# Shaping a minibinder against FabZ

The target is FabZ from Fibrobacterota, a 3-hydroxyacyl-[acyl-carrier-protein] dehydratase of bacterial fatty acid synthesis.

Target sequence: MFDIQEIMKNVPHRYPFLLIDRVLDFKENESVTVLKNISINEAQFQGHFPSKPVFPGVYIIENMAQASCFLLAKSSGGIKENSVYYLGKVTKMSFIQPVVPGDQLITSVQIEKVFGDSAAVIARATVDGKLVAKGEMMFGMRKEA

Starting binder, 63 residues: SNEAFYAIMAAEYELEQSSGFDEEEFDEAFNEFYRIFENYFNGGDDEEILEQIAEFVERYFLQ

Here is the predicted structure of the unmutated complex.
């Protein structure tokens, strides 16, 4: 289990778009499980939508991407000064049940395969043990100039 | 700005509620939308983002 300070060492994202509160489980080069609390005070609920607050699917994707970034960076000994992981594409993405304020979003990411500077992962998200979203993602690493 | 944010959220809702896409079309539209969201998320220019959203909506939801 890792707290927010360790998360911040392994992902570059910051307020207001850091979407992981805790790491619940981590298996180096294999998998990660993270937690995000979904609160009514989050900015996206102003626009999505005042009478029917639903956590947007694109935020679930970003939560999954940040969990993947943590898994890849932590397995590599942390974020390197001139390297970043980026989401190359998403496939077979399904939004199965709505996620609402008051939910705890539990996201598990498993490395499917690694090749060079790229990785393919499988992501699943649950609320109260029920599947709410799933998808497949491809990540790459890019050195910044 | 609030205007760019509301435009993004409205387009996201339309994409999630769409029933006219097969799996590949949905993945394609969603990946394109994600790039606009990523631009906004990383502090992109509001007018650029509004233009990107308008083009996205025109491409996938208007004839």
């Amino acid at each position: 289990m890792f707290d927010i300070q360790e998360i911040m060492k392994n992902v570059p994202h910051r307020y207001p778009f850091l979407l992981i509160d805790r790491v619940l489980d981590f298996k180096e080069n294999e998998s990660v499980t993270v937690l995000k609390n979904i609160s009514i005070n989050e900015a996206q609920f102003q626009g999505h939508f005042p009478s029917k607050p639903v956590f947007p699917g694109v935020y679930i994707i970003e939560n999954m991407a940040q969990a993947s970034c943590f898994l890849l960076a932590k397995s590599s000994g942390g974020i390197k000064e001139n390297s970043v992981y980026y989401l190359g594409k998403v496939t077979k993405m399904s939004f199965i049940q709505p996620v609402v304020p008051g939910d705890q979003l539990i996201t598990s990411v498993q490395i499917e395969k690694v090749f060079g500077d790229s990785a393919a992962v499988i992501a699943r998200a649950t609320v109260d043990g029920k599947l709410v979203a799933k998808g497949e993602m491809m990540f790459g690493m890019r050195k910044e100039a | 700005s609030n205007e760019a944010f509301y435009a993004i959220m409205a387009a996201e809702y339309e994409l999630e509620q769409s029933s006219g896409f097969d799996e590949e079309e949905f993945d394609e539209a969603f990946n394109e939308f994600y790039r606009i969201f990523e631009n906004y998320f990383n502090g992109g220019d509001d007018e650029e983002i509004l233009e990107q959203i308008a083009e996205f909506v025109e491409r996938y939801f208007l004839q």

The site includes a target helix carrying Gly57, Val58, Tyr59, Ile61 and Glu62, a strand from Leu87 to Thr91, and loops bearing Phe17, Gly47, His48 and Phe95. Two binder helices lie against it. Every structure and binding outcome here comes from computation, with nothing measured.

Each round makes swaps in the best design so far, called the reference. From here on, target residues are marked as such, and all others belong to the binder.

## The first helix and its neighbors

Q: Would A10R + F41M make the binder better?

A: Probably, yes, and the pair enters the reference. Met41, on the second helix, lies against target Phe17 and Glu62 as phenylalanine did, and its flexible chain may fit there more easily. Position 10, on the first helix, has no steady contact before or after. Neither swap can be credited alone.

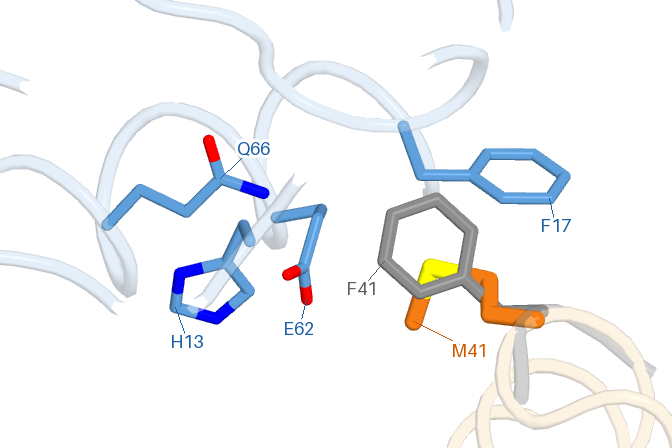
F41M beside target Phe17 and Glu62, with the old side chain gray, the new one orange and target residues blue. Dashes in these pictures mark polar contacts in a single prediction; only those that persist from model to model count as bonds in the text.

Q: What's the binding verdict on M9Q + Y13L?

A: Unfavorable: weaker predicted binding, so the reference stands. Met9 reaches target Gly47, His48, Pro56 and Tyr59, whereas Gln9 keeps only His48 of that patch. Leu13 preserves tyrosine's contact with target Phe49. A polar amide may suit the proline and tyrosine rings poorly, though either swap could be responsible.

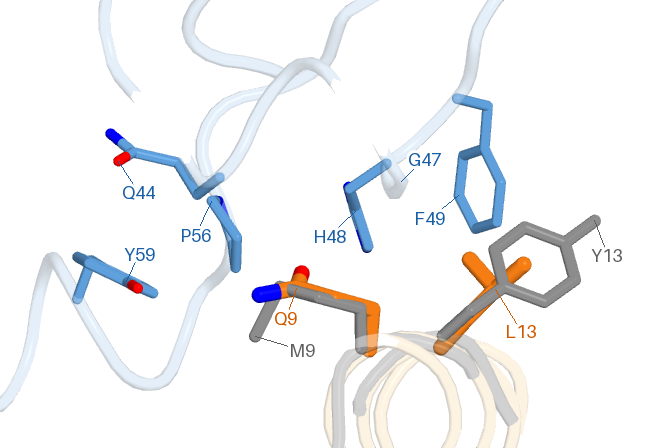
M9Q + Y13L near target His48, Phe49, Pro56 and Tyr59.

Q: Relative to the reference, would Y6H + F33L be expected to raise or lower binding?

A: Raise it, most likely, and both carry forward. His6 keeps tyrosine's contact with target Gly47 but leaves target Gln46, while Leu33 replaces phenylalanine against target Val58. Phe5, Phe30 and Phe37 gain contacts, so smaller side chains may let their neighbors settle closer.

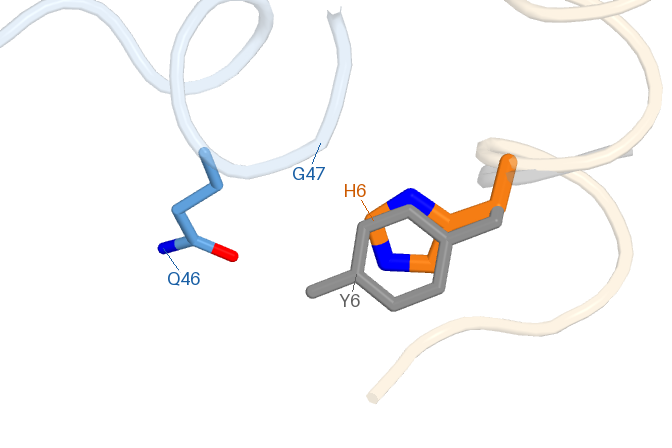
Y6H beside target Gln46 and Gly47.

Q: Would H6D + F30W improve the binder?

A: Probably, yes, and this becomes the reference. Asp6 only grazes target Gly47, where histidine rested. Trp30 meets the same target residues as phenylalanine: Gly57, Val58, Ile61 and Phe95. Its larger ring may fill that nonpolar patch better, but the swaps come together, and Glu16 loses a hydrogen bond to the target backbone.

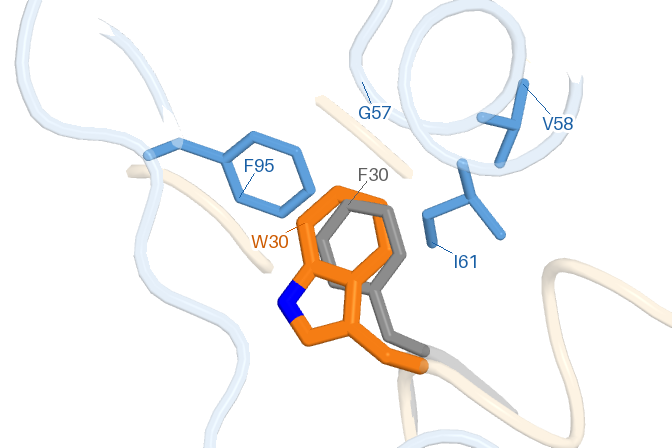
F30W among target Gly57, Val58, Ile61 and Phe95.

## Along the target strand

Q: What's the verdict on M9F + N31L?

A: Indifferent: no real change is predicted, and neither is kept. Phe9 adds target Gln44, Gly47 and Tyr59 to methionine's contacts. Leu31 touches target Leu87 and Val90 but cannot make asparagine's hydrogen bond to the latter's backbone. A gain and a loss may cancel.

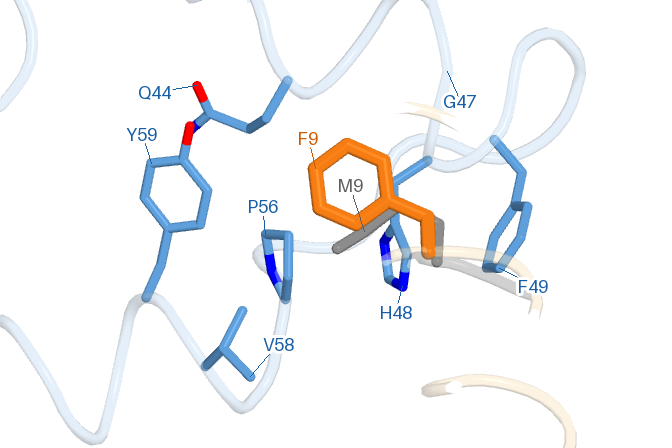
M9F near target Gln44, Gly47, His48, Pro56 and Tyr59.

Q: Should we expect E23D + N31T to raise or lower binding?

A: Neither; binding likely stays level, and the reference holds. Glu23 only brushes target Lys92, and Asp23 has no steady partner. Thr31 packs less against target Val90 but keeps the backbone hydrogen bond, suggesting that a small hydroxyl can stand in for the amide.

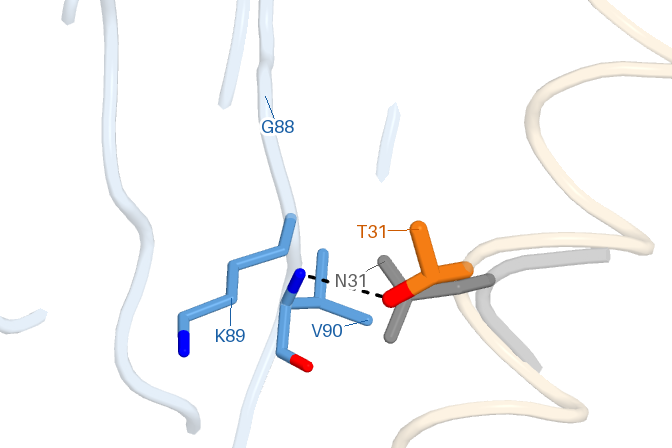
N31T beside target Gly88, Lys89 and Val90.

Q: Would F26Y + Y34H make a better binder?

A: Probably not; it looks worse and is dropped. Either ring at position 26 merely skims target Met93. His34 keeps the hydrogen bond to target Glu62 and still meets target Ile61, but loses target Leu87. Tyrosine's longer reach may matter for spanning helix and strand. Glu38 also comes near target Glu62, a possible repulsion.

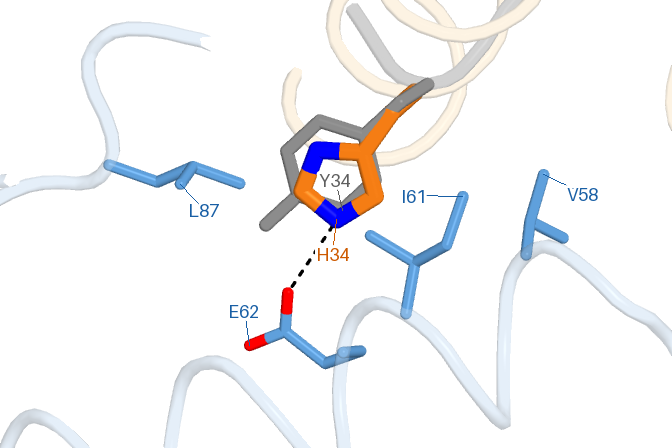
Y34H near target Ile61, Glu62 and Leu87.

Q: What's the binding verdict on N31K + Y34W?

A: Strongly unfavorable: predicted binding is much weaker, and both are discarded. Lys31 bonds to the target backbone at Gly88 instead of Val90, while Arg35 loses its own bond to that glycine. Trp34 retains most of tyrosine's contacts. Together, the larger side chains may disturb the fit along the strand.

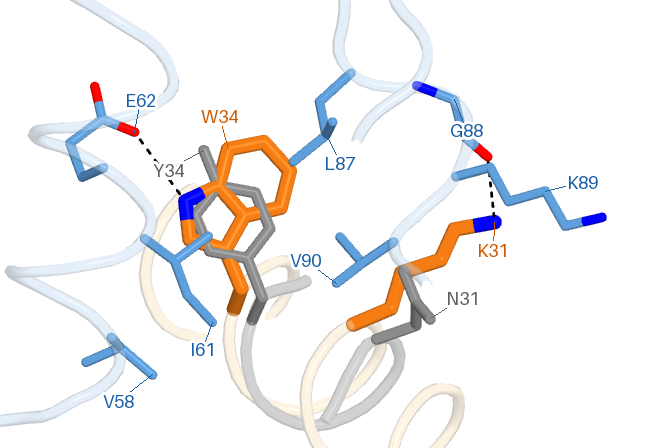
N31K + Y34W near target Ile61, Glu62, Leu87, Gly88 and Val90.

## The target helix and its flanks

Q: Would E16D + F37W be expected to raise or lower binding?

A: Lower it sharply, most likely, so the reference stays. Asp16 trades a faint contact with target Gly57 for one with target Phe95. Trp37 remains on target Val58 and Tyr59 and extends to target Glu62, but Tyr40 loses target Phe17 and Glu12 loses a backbone hydrogen bond. The bigger ring may crowd this region.

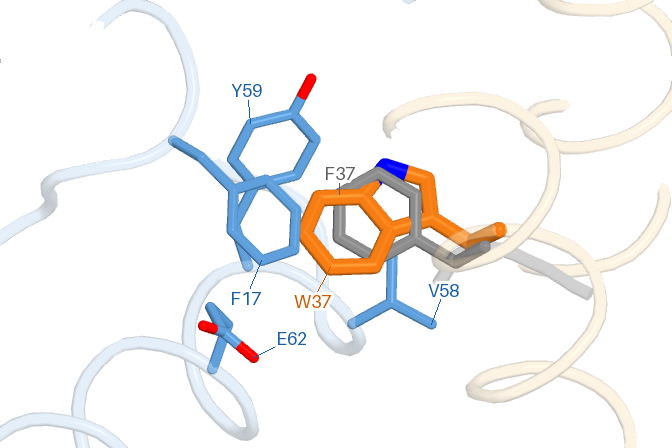
F37W among target Phe17, Val58, Tyr59 and Glu62.

Q: Would F5L + M41R help the binder?

A: Probably not; it looks worse and is set aside. Leu5 keeps target Gln44 but gives up phenylalanine's reach to target Gly47 and Tyr59. Arg41 retains methionine's contacts and adds a salt bridge to target Glu62. Lost packing, or the cost of stripping water from charges, may outweigh that bridge.

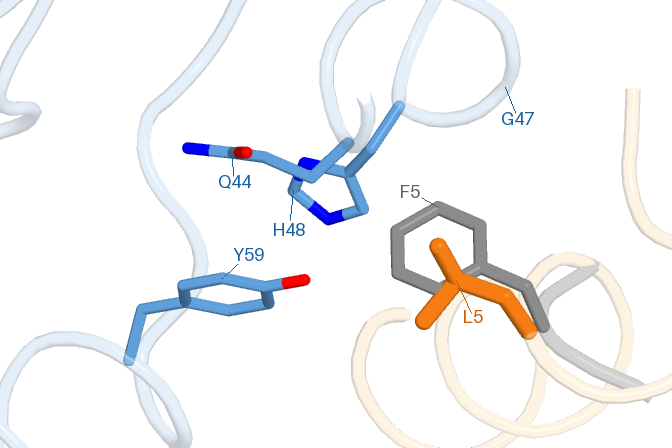
F5L near target Gln44, Gly47 and Tyr59.

Q: What's the verdict on D27Y + W30F?

A: Strongly unfavorable: modelled binding is far weaker, and neither carries forward. Tyr27 lies along target Thr91, Lys92 and Met93 but forfeits aspartate's hydrogen bond to the lysine's backbone. Phe30 meets tryptophan's partners with a smaller ring. Both the missing bond and the reduced bulk could contribute.

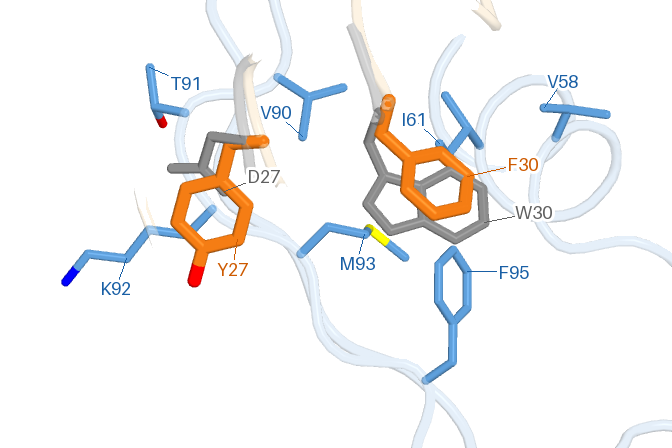
D27Y + W30F near target Val58, Ile61, Thr91, Lys92, Met93 and Phe95.

Q: Relative to the reference, should E12I + F37K raise or lower binding?

A: Lower it greatly, by prediction, and the pair is rejected. Glu12 bonds to the backbone of target Gly57 and Val58, and Phe37 covers target Val58 and Tyr59. The variant cannot be placed reliably, so its contacts are unknown. Plausibly, isoleucine leaves backbone groups unsatisfied while lysine brings charge to a nonpolar surface.

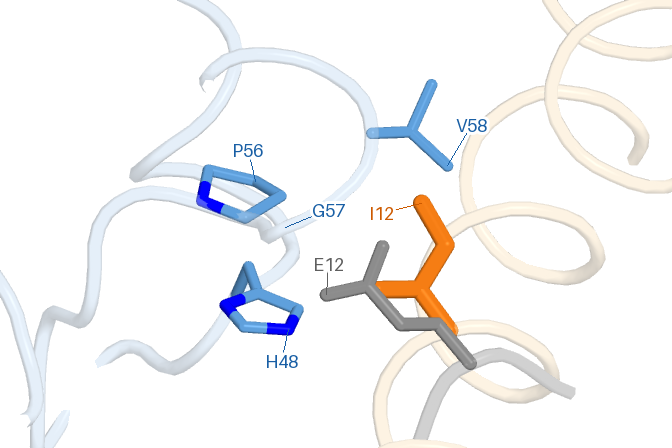
E12I with target His48, Pro56, Gly57 and Val58.

Q: Would D6G + M41Y make the binder better?

A: Probably not; it looks worse, leaving the reference in place. Gly6 loses aspartate's slight touch on target Gly47. Tyr41 keeps methionine's partners and adds a hydrogen bond to target Glu62. Glycine may loosen the first helix, or the rigid ring may fit less well than methionine.

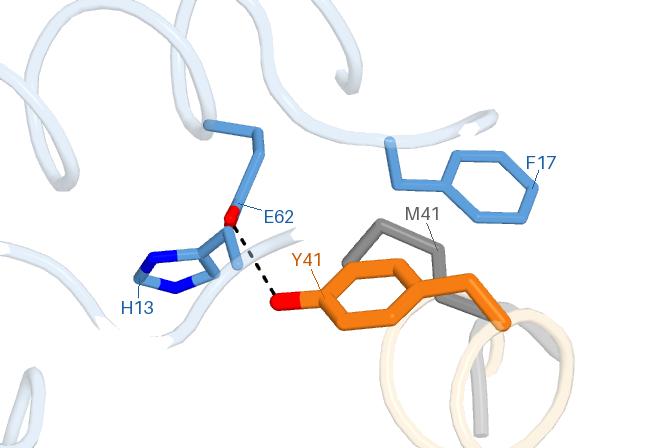
M41Y beside target His13, Phe17 and Glu62.

Q: What's the binding verdict on E12S?

A: Favorable: stronger predicted binding, and a new reference owed to this swap alone. Ser12 keeps glutamate's hydrogen bonds to the backbone of target Gly57 and Val58, while its packing moves from target Pro56 and Gly57 to target Val58. Met9 regains target Tyr59, and Arg10 reaches target His48. A short, neutral side chain may make these bonds with less crowding.

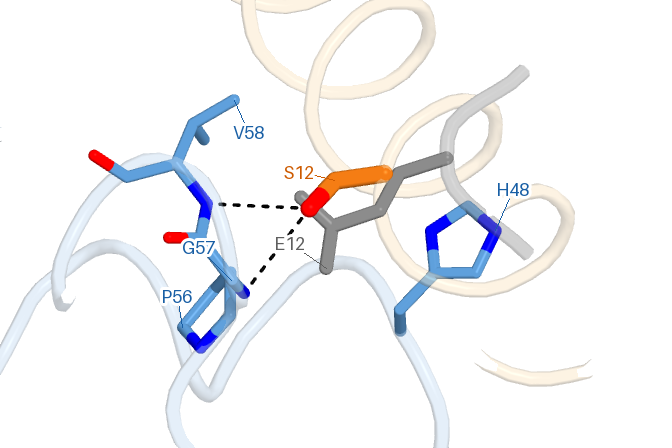
E12S beside target Pro56, Gly57 and Val58.

## Around target Tyr59 and Phe17

Q: Would F37I be expected to raise or lower binding?

A: Lower it, most likely, so Phe37 stays. Isoleucine holds target Val58 and Tyr59 but misses target Phe17. Leu33 also leaves target Val58, and Arg10 leaves target His48. Branching close to the backbone may unsettle the helix and its surrounding packing.

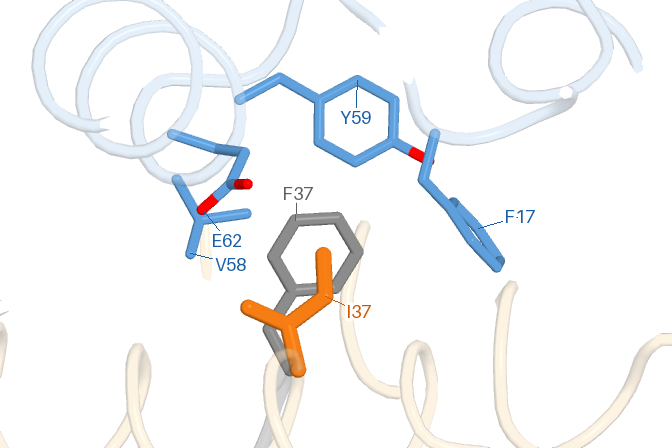
F37I near target Phe17, Val58 and Tyr59.

Q: Would M9V improve the binder?

A: Probably not; it looks unchanged, and Met9 stays. Valine keeps target Pro56, loses target Gln44 and Tyr59, and picks up target His48. As the phenylalanine round also suggests, this position seems to accept nonpolar side chains of different sizes.

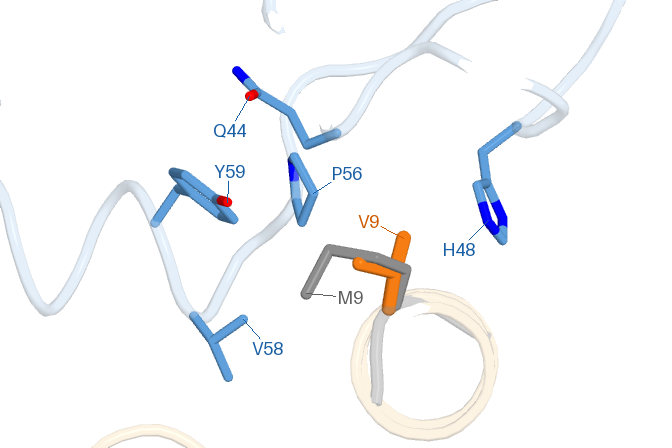
M9V near target Gln44, His48, Pro56 and Tyr59.

Q: What's the verdict on N31T + F37L?

A: Unfavorable: computed binding weakens, and the pair is dropped. Thr31 preserves the bond to target Val90 but loses contact with target Lys89. Leu37 rests on target Val58 and Tyr59 without reaching target Phe17. Small packing losses may add up.

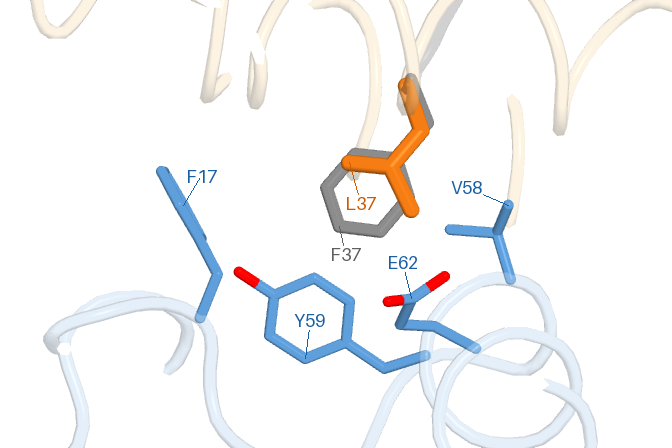
F37L near target Phe17, Val58 and Tyr59.

Q: Should we expect E28D + F37L to raise or lower binding?

A: Neither; binding likely stays the same, as does the reference. Position 28 has no steady contact in either form. Leu37 again misses target Phe17, so that loss alone cannot explain the previous leucine and isoleucine results. Here Asn31 remains and gains packing against target Val90, which may compensate.

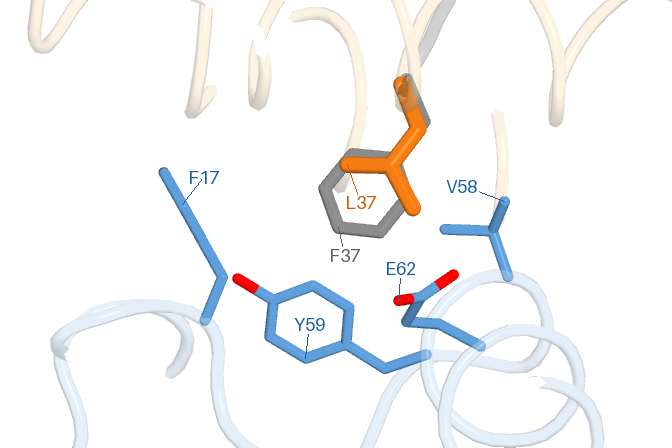
F37L with target Phe17, Val58, Tyr59 and Glu62.

Q: Would E38S make the binder better?

A: Probably not; it looks unchanged and is not kept. Neither glutamate nor serine at this second-helix position touches the target steadily, and contacts elsewhere shift in both directions.

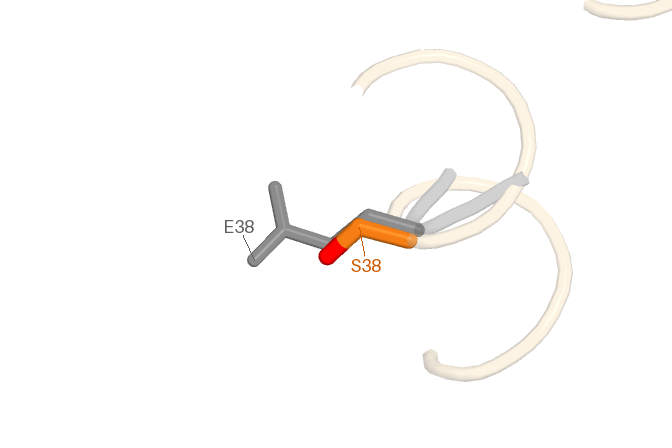
E38S, with no target residue close enough to draw.

## What this target wants

The best design is the E12S reference, which differs from the start by Y6D + A10R + E12S + F30W + F33L + F41M. It is predicted to bind far better than the starting design, with a confidently modelled interface.

Final sequence: SNEAFDAIMRASYELEQSSGFDEEEFDEAWNELYRIFENYMNGGDDEEILEQIAEFVERYFLQ

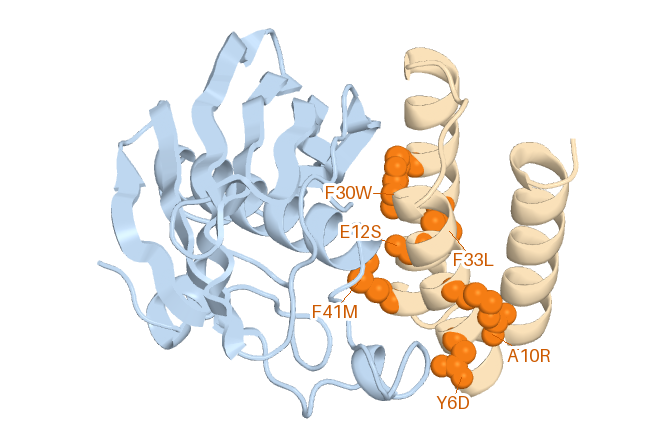
The whole final complex, with the target pale blue, the binder pale orange and side chains that differ from the start as orange spheres.

The predictions favor nonpolar packing around the target helix, supported by hydrogen bonds to exposed backbone. The clearest preference is for small, polar Ser12 at target Gly57 and Val58. Paired swaps suggest keeping short hydrogen-bonding side chains at positions 27 and 31, facing target Lys92 and Val90, and Tyr34 between target Glu62 and Leu87.

For packing, the favored design places large Trp30 by target Ile61 and Phe95, Leu33 on target Val58, Phe5 and Phe37 against target Tyr59, and flexible Met41 by target Phe17. Position 9 tolerates several nonpolar shapes, and position 37 can accept leucine in some settings.

The predictions argue against isoleucine at 37. Less certainly, since these swaps come in pairs, they disfavor tryptophan or lysine there, glycine at 6, glutamine at 9, isoleucine at 12 and added bulk along the strand. An extra polar bond from position 41 to target Glu62 does not ensure a predicted gain.